Target, a DUF4382 domain-containing protein from Acidobacteriota: MIHTFSKRQSAALLLIPMLALAGCKRKETVKVEQTDEEGPRLASTVHTGDPKSDTQLVNGFYAIEQNAWRWTAQRFSVVLRPPAGGAQRGATLNLQLTVPDATIAKLKTIALTATIGGVMLPPETYTQPGQYTYTRDVAPNLLTSEAVRIDFQTDKSLPPGTADARELGVIVAAVGLDAK

Starting minibinder, 73 residues: QPLDYTEEELREFEEFMEQFMRENPPALLKQGGSGKSVEIFLKFLREKLRQGEISLEKARLYLRMYLRFYVPQ

Predicted starting complex, target first:
């Protein structure tokens, strides 16, 4: 019976024995409600320039650049919380990416594919440098878990070389599941 | 190469997971599917953080490792 209040409180116990000995043990029906005060949760959208994004960027993301974005490898993955209502109405997957000039100069085209729960979403092919959003509908039955893994891949990558030792896919600023 | 974990980080994580599984038997985790297991692991992390048994840095590392290794592809 050690409480967090340890300042010689044993003497206080002795001083109130008559009231406590009146014997009414209040039944504390305190249920440990695991649903309250759960603390941090997984986000439905991750901004790759945020250092906290490391937790949900589970594969294929390189270090933060310019406090704003990350390069990826050819294969990269995230874990997201579905938005409210996702299991009923579905959600929209949005990946904010950049295809830089060097990528198109070397590769000519680059195609991006996302897979969720074994279901491949339609690919997108980029033939020009630029900033893009990869946007796809995600069916409700893929969003019934409280954490959903999304696997991306490109069909090509910039290989490791002297100027950059990394295998490079695309540049990503954000990735998320948005409510419909 | 994307982030690798040191042998010590992997060993510490395995010890942490052994404790997690003792307190949260796998049969109970499977009742709710993978999403339920993530919520249970988050609650466990939060409790260990509150008790001072792990640092915030370790809690983030262990969550990332859990999401990497225990959330199905």
């Amino acid at each position: 019976m050690i409480h967090t209040f340890s300042k010689r409180q044993s003497a206080a116990l002795l001083l109130i024995p008559m009231l406590a000995l009146a014997g009414c043990k209040r039944k504390e029906t305190v249920k440990v409600e695991q649903t309250d005060e759960e603390g941090p949760r997984l986000a439905s959208t991750v901004h790759t320039g945020d250092p906290k994004s490391d937790t949900q960027l589970v594969n294929g993301f390189y270090a933060i650049e310019q406090n704003a974005w990350r390069w990826t490898a050819q294969r990269f993955s995230v874990v997201l919380r579905p938005p409210a209502g996702g299991a009923q109405r579905g959600a929209t997957l949005n990946l904010q990416l950049t295809v830089p000039d060097a990528t198109i100069a070397k590769l000519k085209t680059i195609a991006l594919t996302a897979t969720i729960g074994g279901v491949m979403l339609p690919p997108e092919t980029y033939t020009q440098p630029g900033q893009y959003t990869y946007t796809r509908d995600v069916a409700p039955n893929l969003l019934t878990s409280e954490a959903v893994r999304i696997d991306f891949q490109t069909d090509k990558s910039l290989p490791p070389g002297t100027a950059d030792a990394r295998e490079l896919g695309v540049i990503v600023a954000a990735v998320g599941l948005d409510a419909k | 190469q994307p982030l690798d974990y040191t042998e010590e980080e992997l060993r510490e994580f395995e010890e942490f997971m052994e404790q997690f599984m003792r307190e949260n038997p796998p049969a109970l985790l499977k009742q709710g599917g993978s999403g339920k297991s993530v919520e249970i692991f988050l609650k466990f992390l939060r409790e260990k953080l509150r008790q001072g048994e792990i640092s915030l840095e370790k809690a983030r590392l262990y969550l990332r490792m859990y999401l990497r290794f225990y959330v199905p592809q």

The site combines a short target helix (Asp54 to Gln56), nearby loops and strand residues such as Val79. The binder's helix 4 lays Leu63, Arg64, Leu67 and Arg68 against the short helix and its surroundings, while helix 3 faces target Glu146 and Ala147. All structures and outcomes here come from modelling, so they are plausible but untested. Mutations are always in the binder, each step starting from the best design so far, the parent.

Step 1 introduces p.Leu67Tyr, and the binder is predicted to bind less readily. Leu67 rests against target Thr55 and Val79, whereas the tyrosine variant cannot be placed reliably. The ring may be too large for that spot.

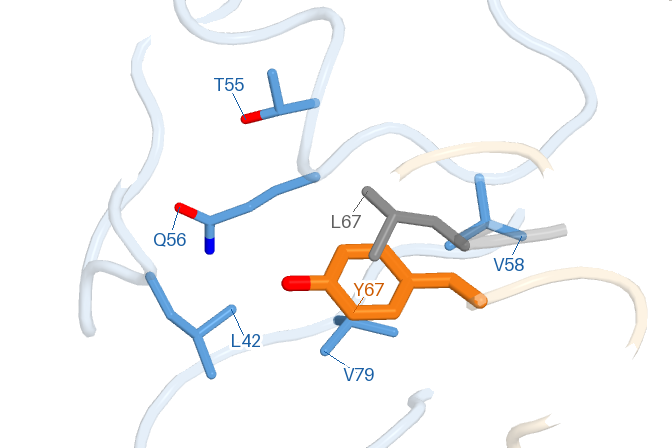
Close-up of p.Leu67Tyr near target Thr55 and Val79, with the old side chain gray, the new one orange and target residues blue. Here and below, any dashes link polar atoms that lie close in one sampled model; some don't hold up in repeat predictions, and the text doesn't count them.

With p.Leu42Pro in step 2, affinity will probably fall sharply. Binder Leu42 only grazes target Pro40 and Leu42, but it lies in helix 3, which proline would likely distort. No dependable binding geometry emerges.

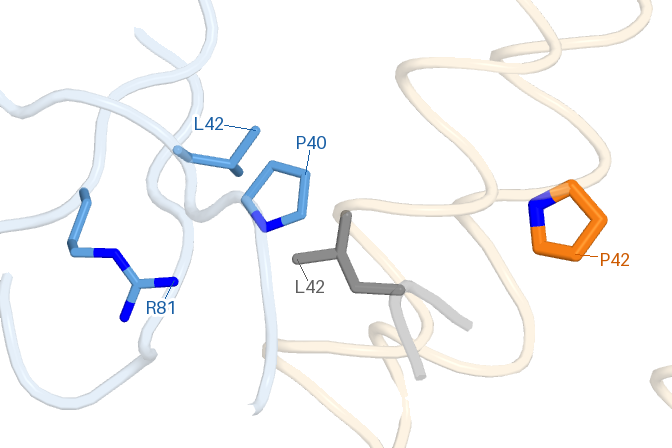
p.Leu42Pro laid onto the earlier pose, near target Pro40 and Leu42.

For step 3, the model suggests that p.Gly35Trp + p.Leu63Ile loosens binding greatly, leaving the pose uncertain. In the parent, Gly35 skims target Ser145 and Glu146, and Leu63 leans on Thr55. Either tryptophan's bulk or isoleucine's branching near the backbone could be responsible.

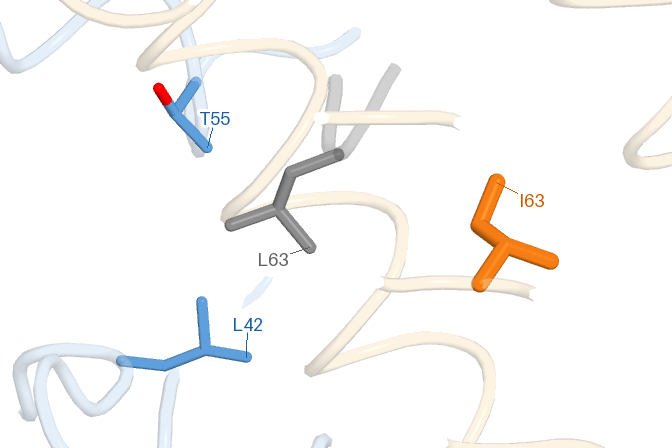
p.Leu63Ile laid onto the earlier pose, near target Leu42 and Thr55.

According to the prediction, step 4's p.Pro2Ala + p.Glu39Arg binds better than the parent. Position 2 has no lasting target contact either way. Glu39 puts a negative charge beside target Glu146, while Arg39 forms a salt bridge with it and the pose shifts. Swapping repulsion for attraction is the likely explanation, though the mutations are not separated. Both carry forward.

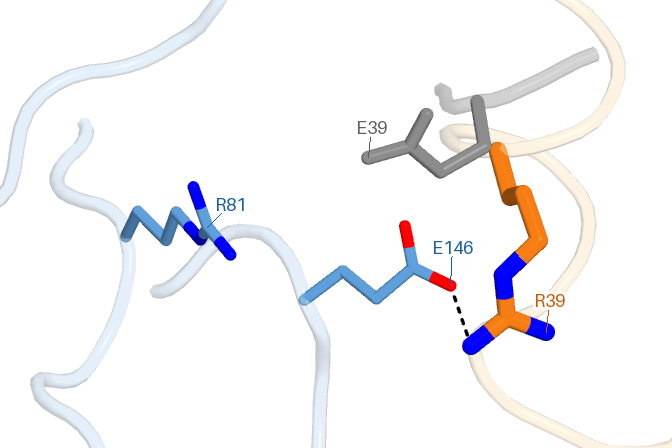
p.Glu39Arg with target Arg81 and Glu146.

Step 5 evaluates p.Gln1Ser, with predicted binding about as tight as the parent's. Gln1 lies against target Tyr62, while serine just brushes Asn59, so this terminal contact seems to matter little. The parent stays.

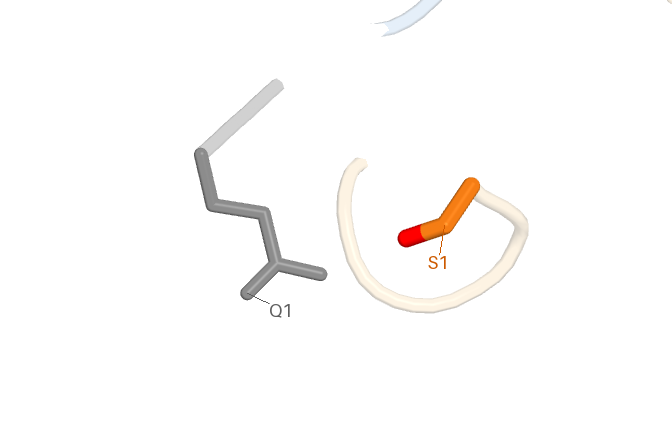
p.Gln1Ser, with the old binder laid onto the new pose and no target residue close enough to draw.

Carrying p.Ala59Leu in step 6, the binder is expected to bind far less readily. Ala59 in helix 4 sits against target Pro40, and with leucine the model finds no convincing arrangement. There is probably too little room.

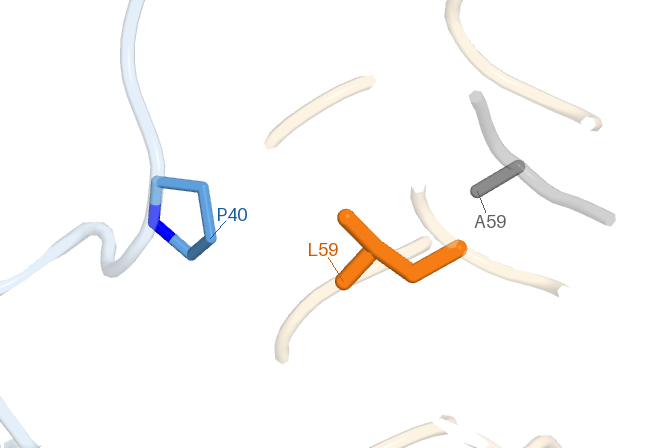
p.Ala59Leu beside target Pro40.

With p.Ala59Ser + p.Gln73Asp in step 7, affinity will probably stay put. Serine keeps the Pro40 contact, consistent with a small residue fitting there. Gln73 lightly touches target Gly117, Arg149 and Asp151. Asp73 settles against Arg149 but also nears the like-charged Asp151, effects that may cancel. The pose shifts, and neither mutation is kept.

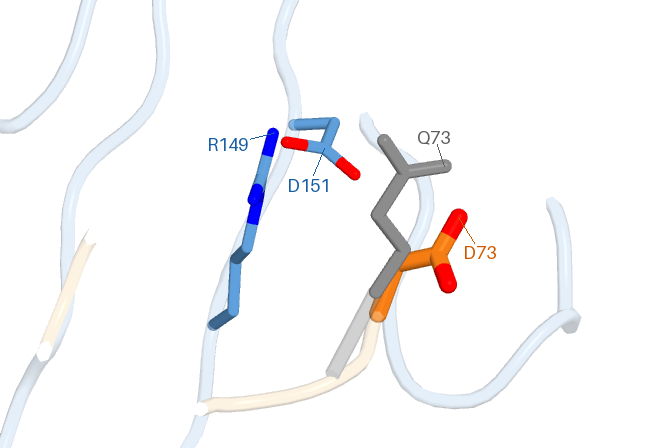
p.Gln73Asp with target Arg149 and Asp151.

In step 8, the modelled complex suggests that p.Arg39Tyr loosens binding. The salt bridge to target Glu146 disappears, and tyrosine hardly reaches that residue in the shifted pose. This supports a role for the positive charge, rather than simply a large side chain.

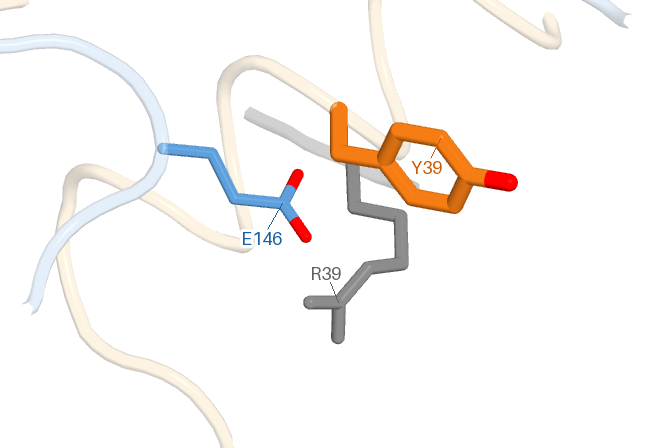
p.Arg39Tyr beside target Glu146.

Step 9's p.Gln1Asn is predicted to bind much like the parent. As with serine, contact with target Tyr62 gives way to a glancing one with Asn59. The pose moves and binder Arg68 gains a backbone hydrogen bond to target Arg149, without a net benefit. Gln1 stays.

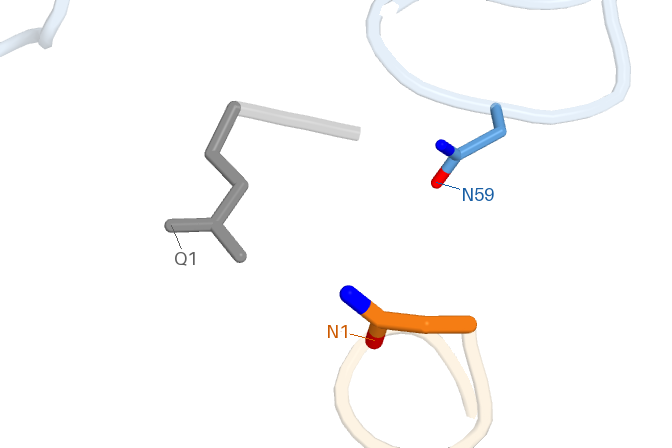
p.Gln1Asn near target Asn59, with the old binder laid onto the new pose.

Step 10 tests p.Glu47Lys + p.Arg50Asn, and computed binding is about unchanged. Neither helix 3 position engages the target consistently, before or after, which may be why the altered charges count for little despite a shift in pose. The parent is retained.

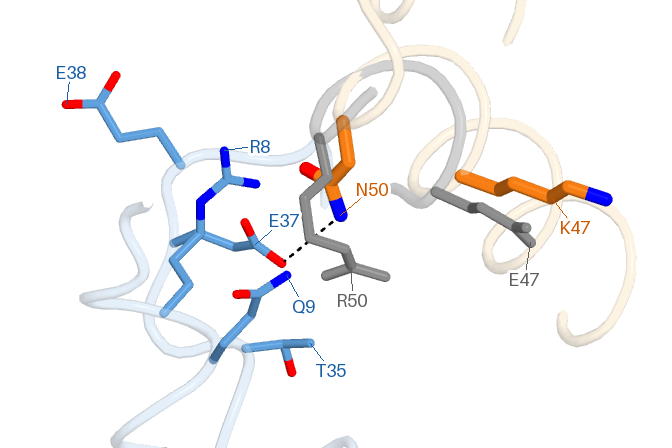
p.Glu47Lys + p.Arg50Asn, with target residues including Thr35, Glu37 and Glu38.

Given p.Leu67Gln in step 11, the binder is predicted to bind far less readily and has no trustworthy pose. In this parent, Leu67 nestles among target Leu42, Thr55, Gln56 and Val79. Burying a polar amide there is probably costly. Together with the tyrosine result, this points to a need for a medium-sized, nonpolar side chain.

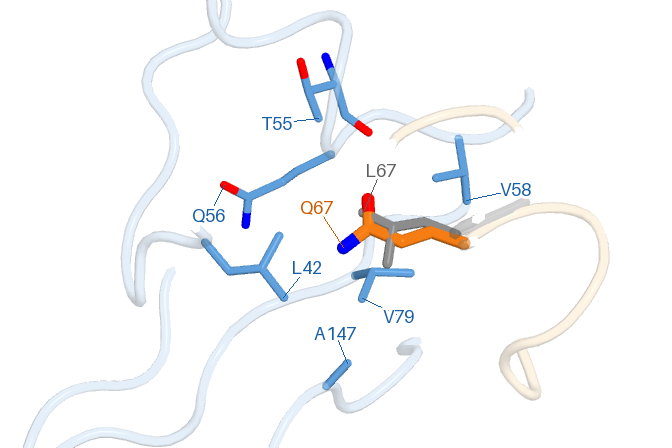
p.Leu67Gln laid onto the earlier pose, among target Leu42, Thr55, Gln56 and Val79.

With p.Val71Thr in step 12, affinity will probably decrease. Val71, in the loop after helix 4, grazes target Ala147 and Arg149, and threonine retains only the latter. Binder Leu67 also loses target Leu42, and Arg68 loses Val58. Replacing a methyl with a hydroxyl may unsettle the neighbouring packing.

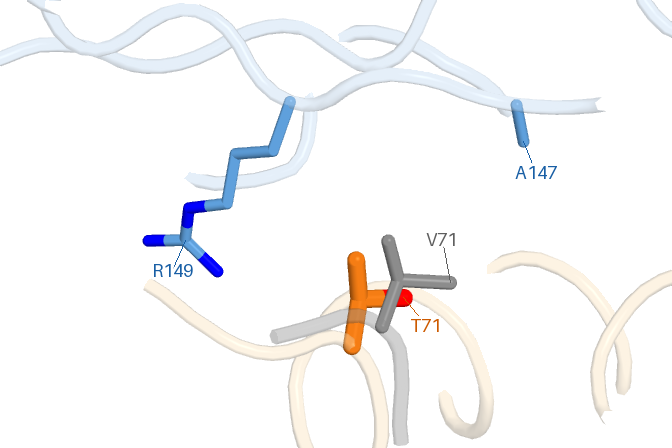
p.Val71Thr with target Ala147 and Arg149.

For step 13, the model suggests that p.Arg68Asn tightens binding. Arg68 rests on target Val58. Asparagine keeps that contact, hydrogen bonds to Asn59 and Arg149, and adds a backbone hydrogen bond to Arg149. A short, neutral amide plausibly suits the positive Arg149 better than another arginine does.

As the pose shifts, binder Leu3, Arg64 and Val71 gain contact with target Gly60, Val58 and Val79, respectively. Binder Arg46 and Ala59 let go of target Pro40, and Arg60 moves away from the like-charged target Lys52. Asn68 carries forward.

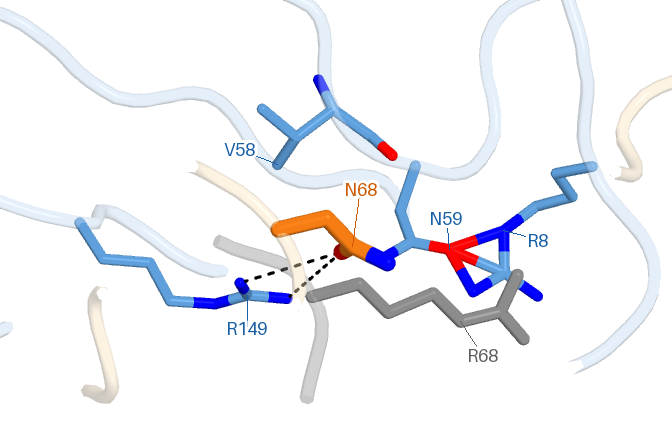
p.Arg68Asn with target Val58, Asn59 and Arg149.

According to the prediction, step 14's p.Val38Ile binds worse than the parent. Val38 just reaches target Leu42 and Ala147, while isoleucine presses more fully on Ala147. However, the pose shifts: the Pro40 contacts return, binder Arg60 again approaches target Lys52, and binder Leu3 leaves target Gly60. The extra bulk may undo part of the previous step's repositioning.

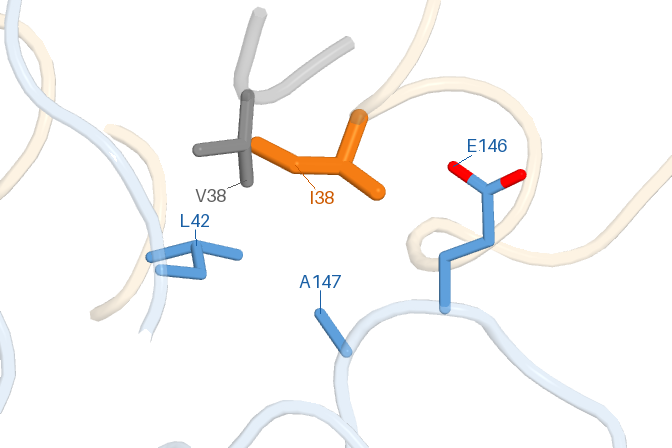
p.Val38Ile with target Leu42, Glu146 and Ala147.

Step 15 evaluates p.Glu9Asp + p.Leu61Trp, giving a looser predicted binder. Neither position, in helices 1 and 4, holds a target contact before or after. The pose shifts and binder Arg60 meets target Lys52, but the contacts do not clearly explain the loss or single out either mutation.

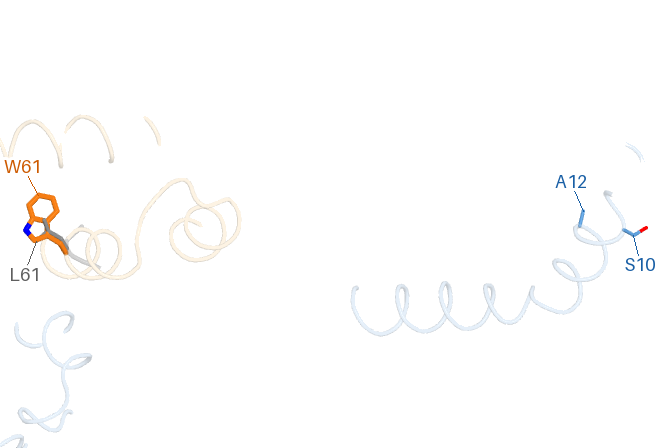
p.Leu61Trp with target Ser10 and Ala12.

Bearing p.Leu42Gln in step 16, the binder is predicted to bind more readily. Leucine rests against target Pro40, whereas glutamine hydrogen bonds to its backbone. The pose adjusts, bringing binder Arg46 against target Gly39. Unlike proline, glutamine is comfortable in a helix, and its amide plausibly satisfies an exposed carbonyl in this loop. The mutation is kept.

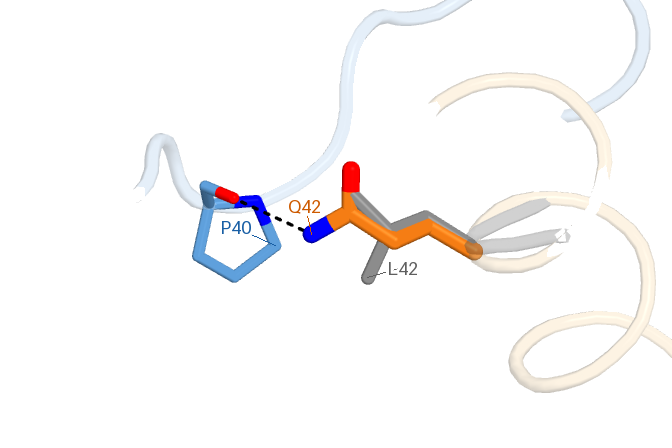
p.Leu42Gln beside target Pro40, with the old binder laid onto the new pose.

The best design is therefore p.Pro2Ala + p.Glu39Arg + p.Leu42Gln + p.Arg68Asn, with a confidently modelled interface and far better predicted binding than the start.

Final sequence: QALDYTEEELREFEEFMEQFMRENPPALLKQGGSGKSVRIFQKFLREKLRQGEISLEKARLYLRMYLNFYVPQ

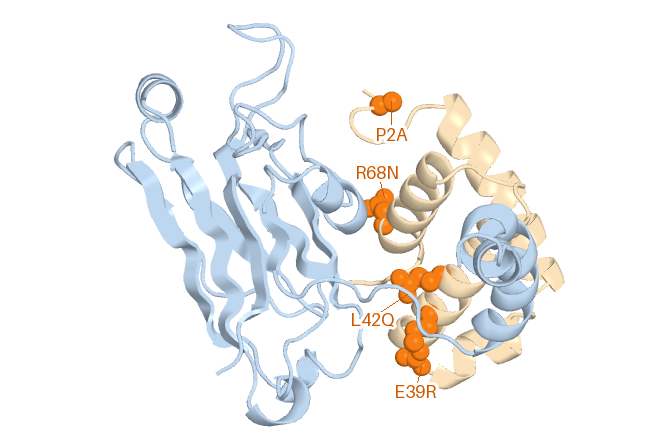
The whole final complex, with the target pale blue, the binder pale orange and side chains that differ from the start as orange spheres.

For this target, the predictions favor a compact nonpolar centre ringed by polar contacts. Binder Leu67 fills the patch around target Leu42, Thr55 and Val79, supported by Leu63 and Val71. Around it, they favor a positive residue at binder position 39 facing target Glu146, a short amide at 68 for Asn59 and Arg149, and a helix-compatible hydrogen bond donor at 42 for the Pro40 backbone. The final model also has binder Arg64 bonding to the backbone of target Asp54 and Leu57, and binder residues 3 to 5 lining the target loop from Val58 to Tyr62, though none of these is tested by mutation.

Binder positions 1, 47 and 50 appear tolerant. The predictions argue against tyrosine or glutamine at 67, a polar swap at 71, added bulk at 38 or 59, proline at 42 and, more tentatively, a negative charge facing target Glu146.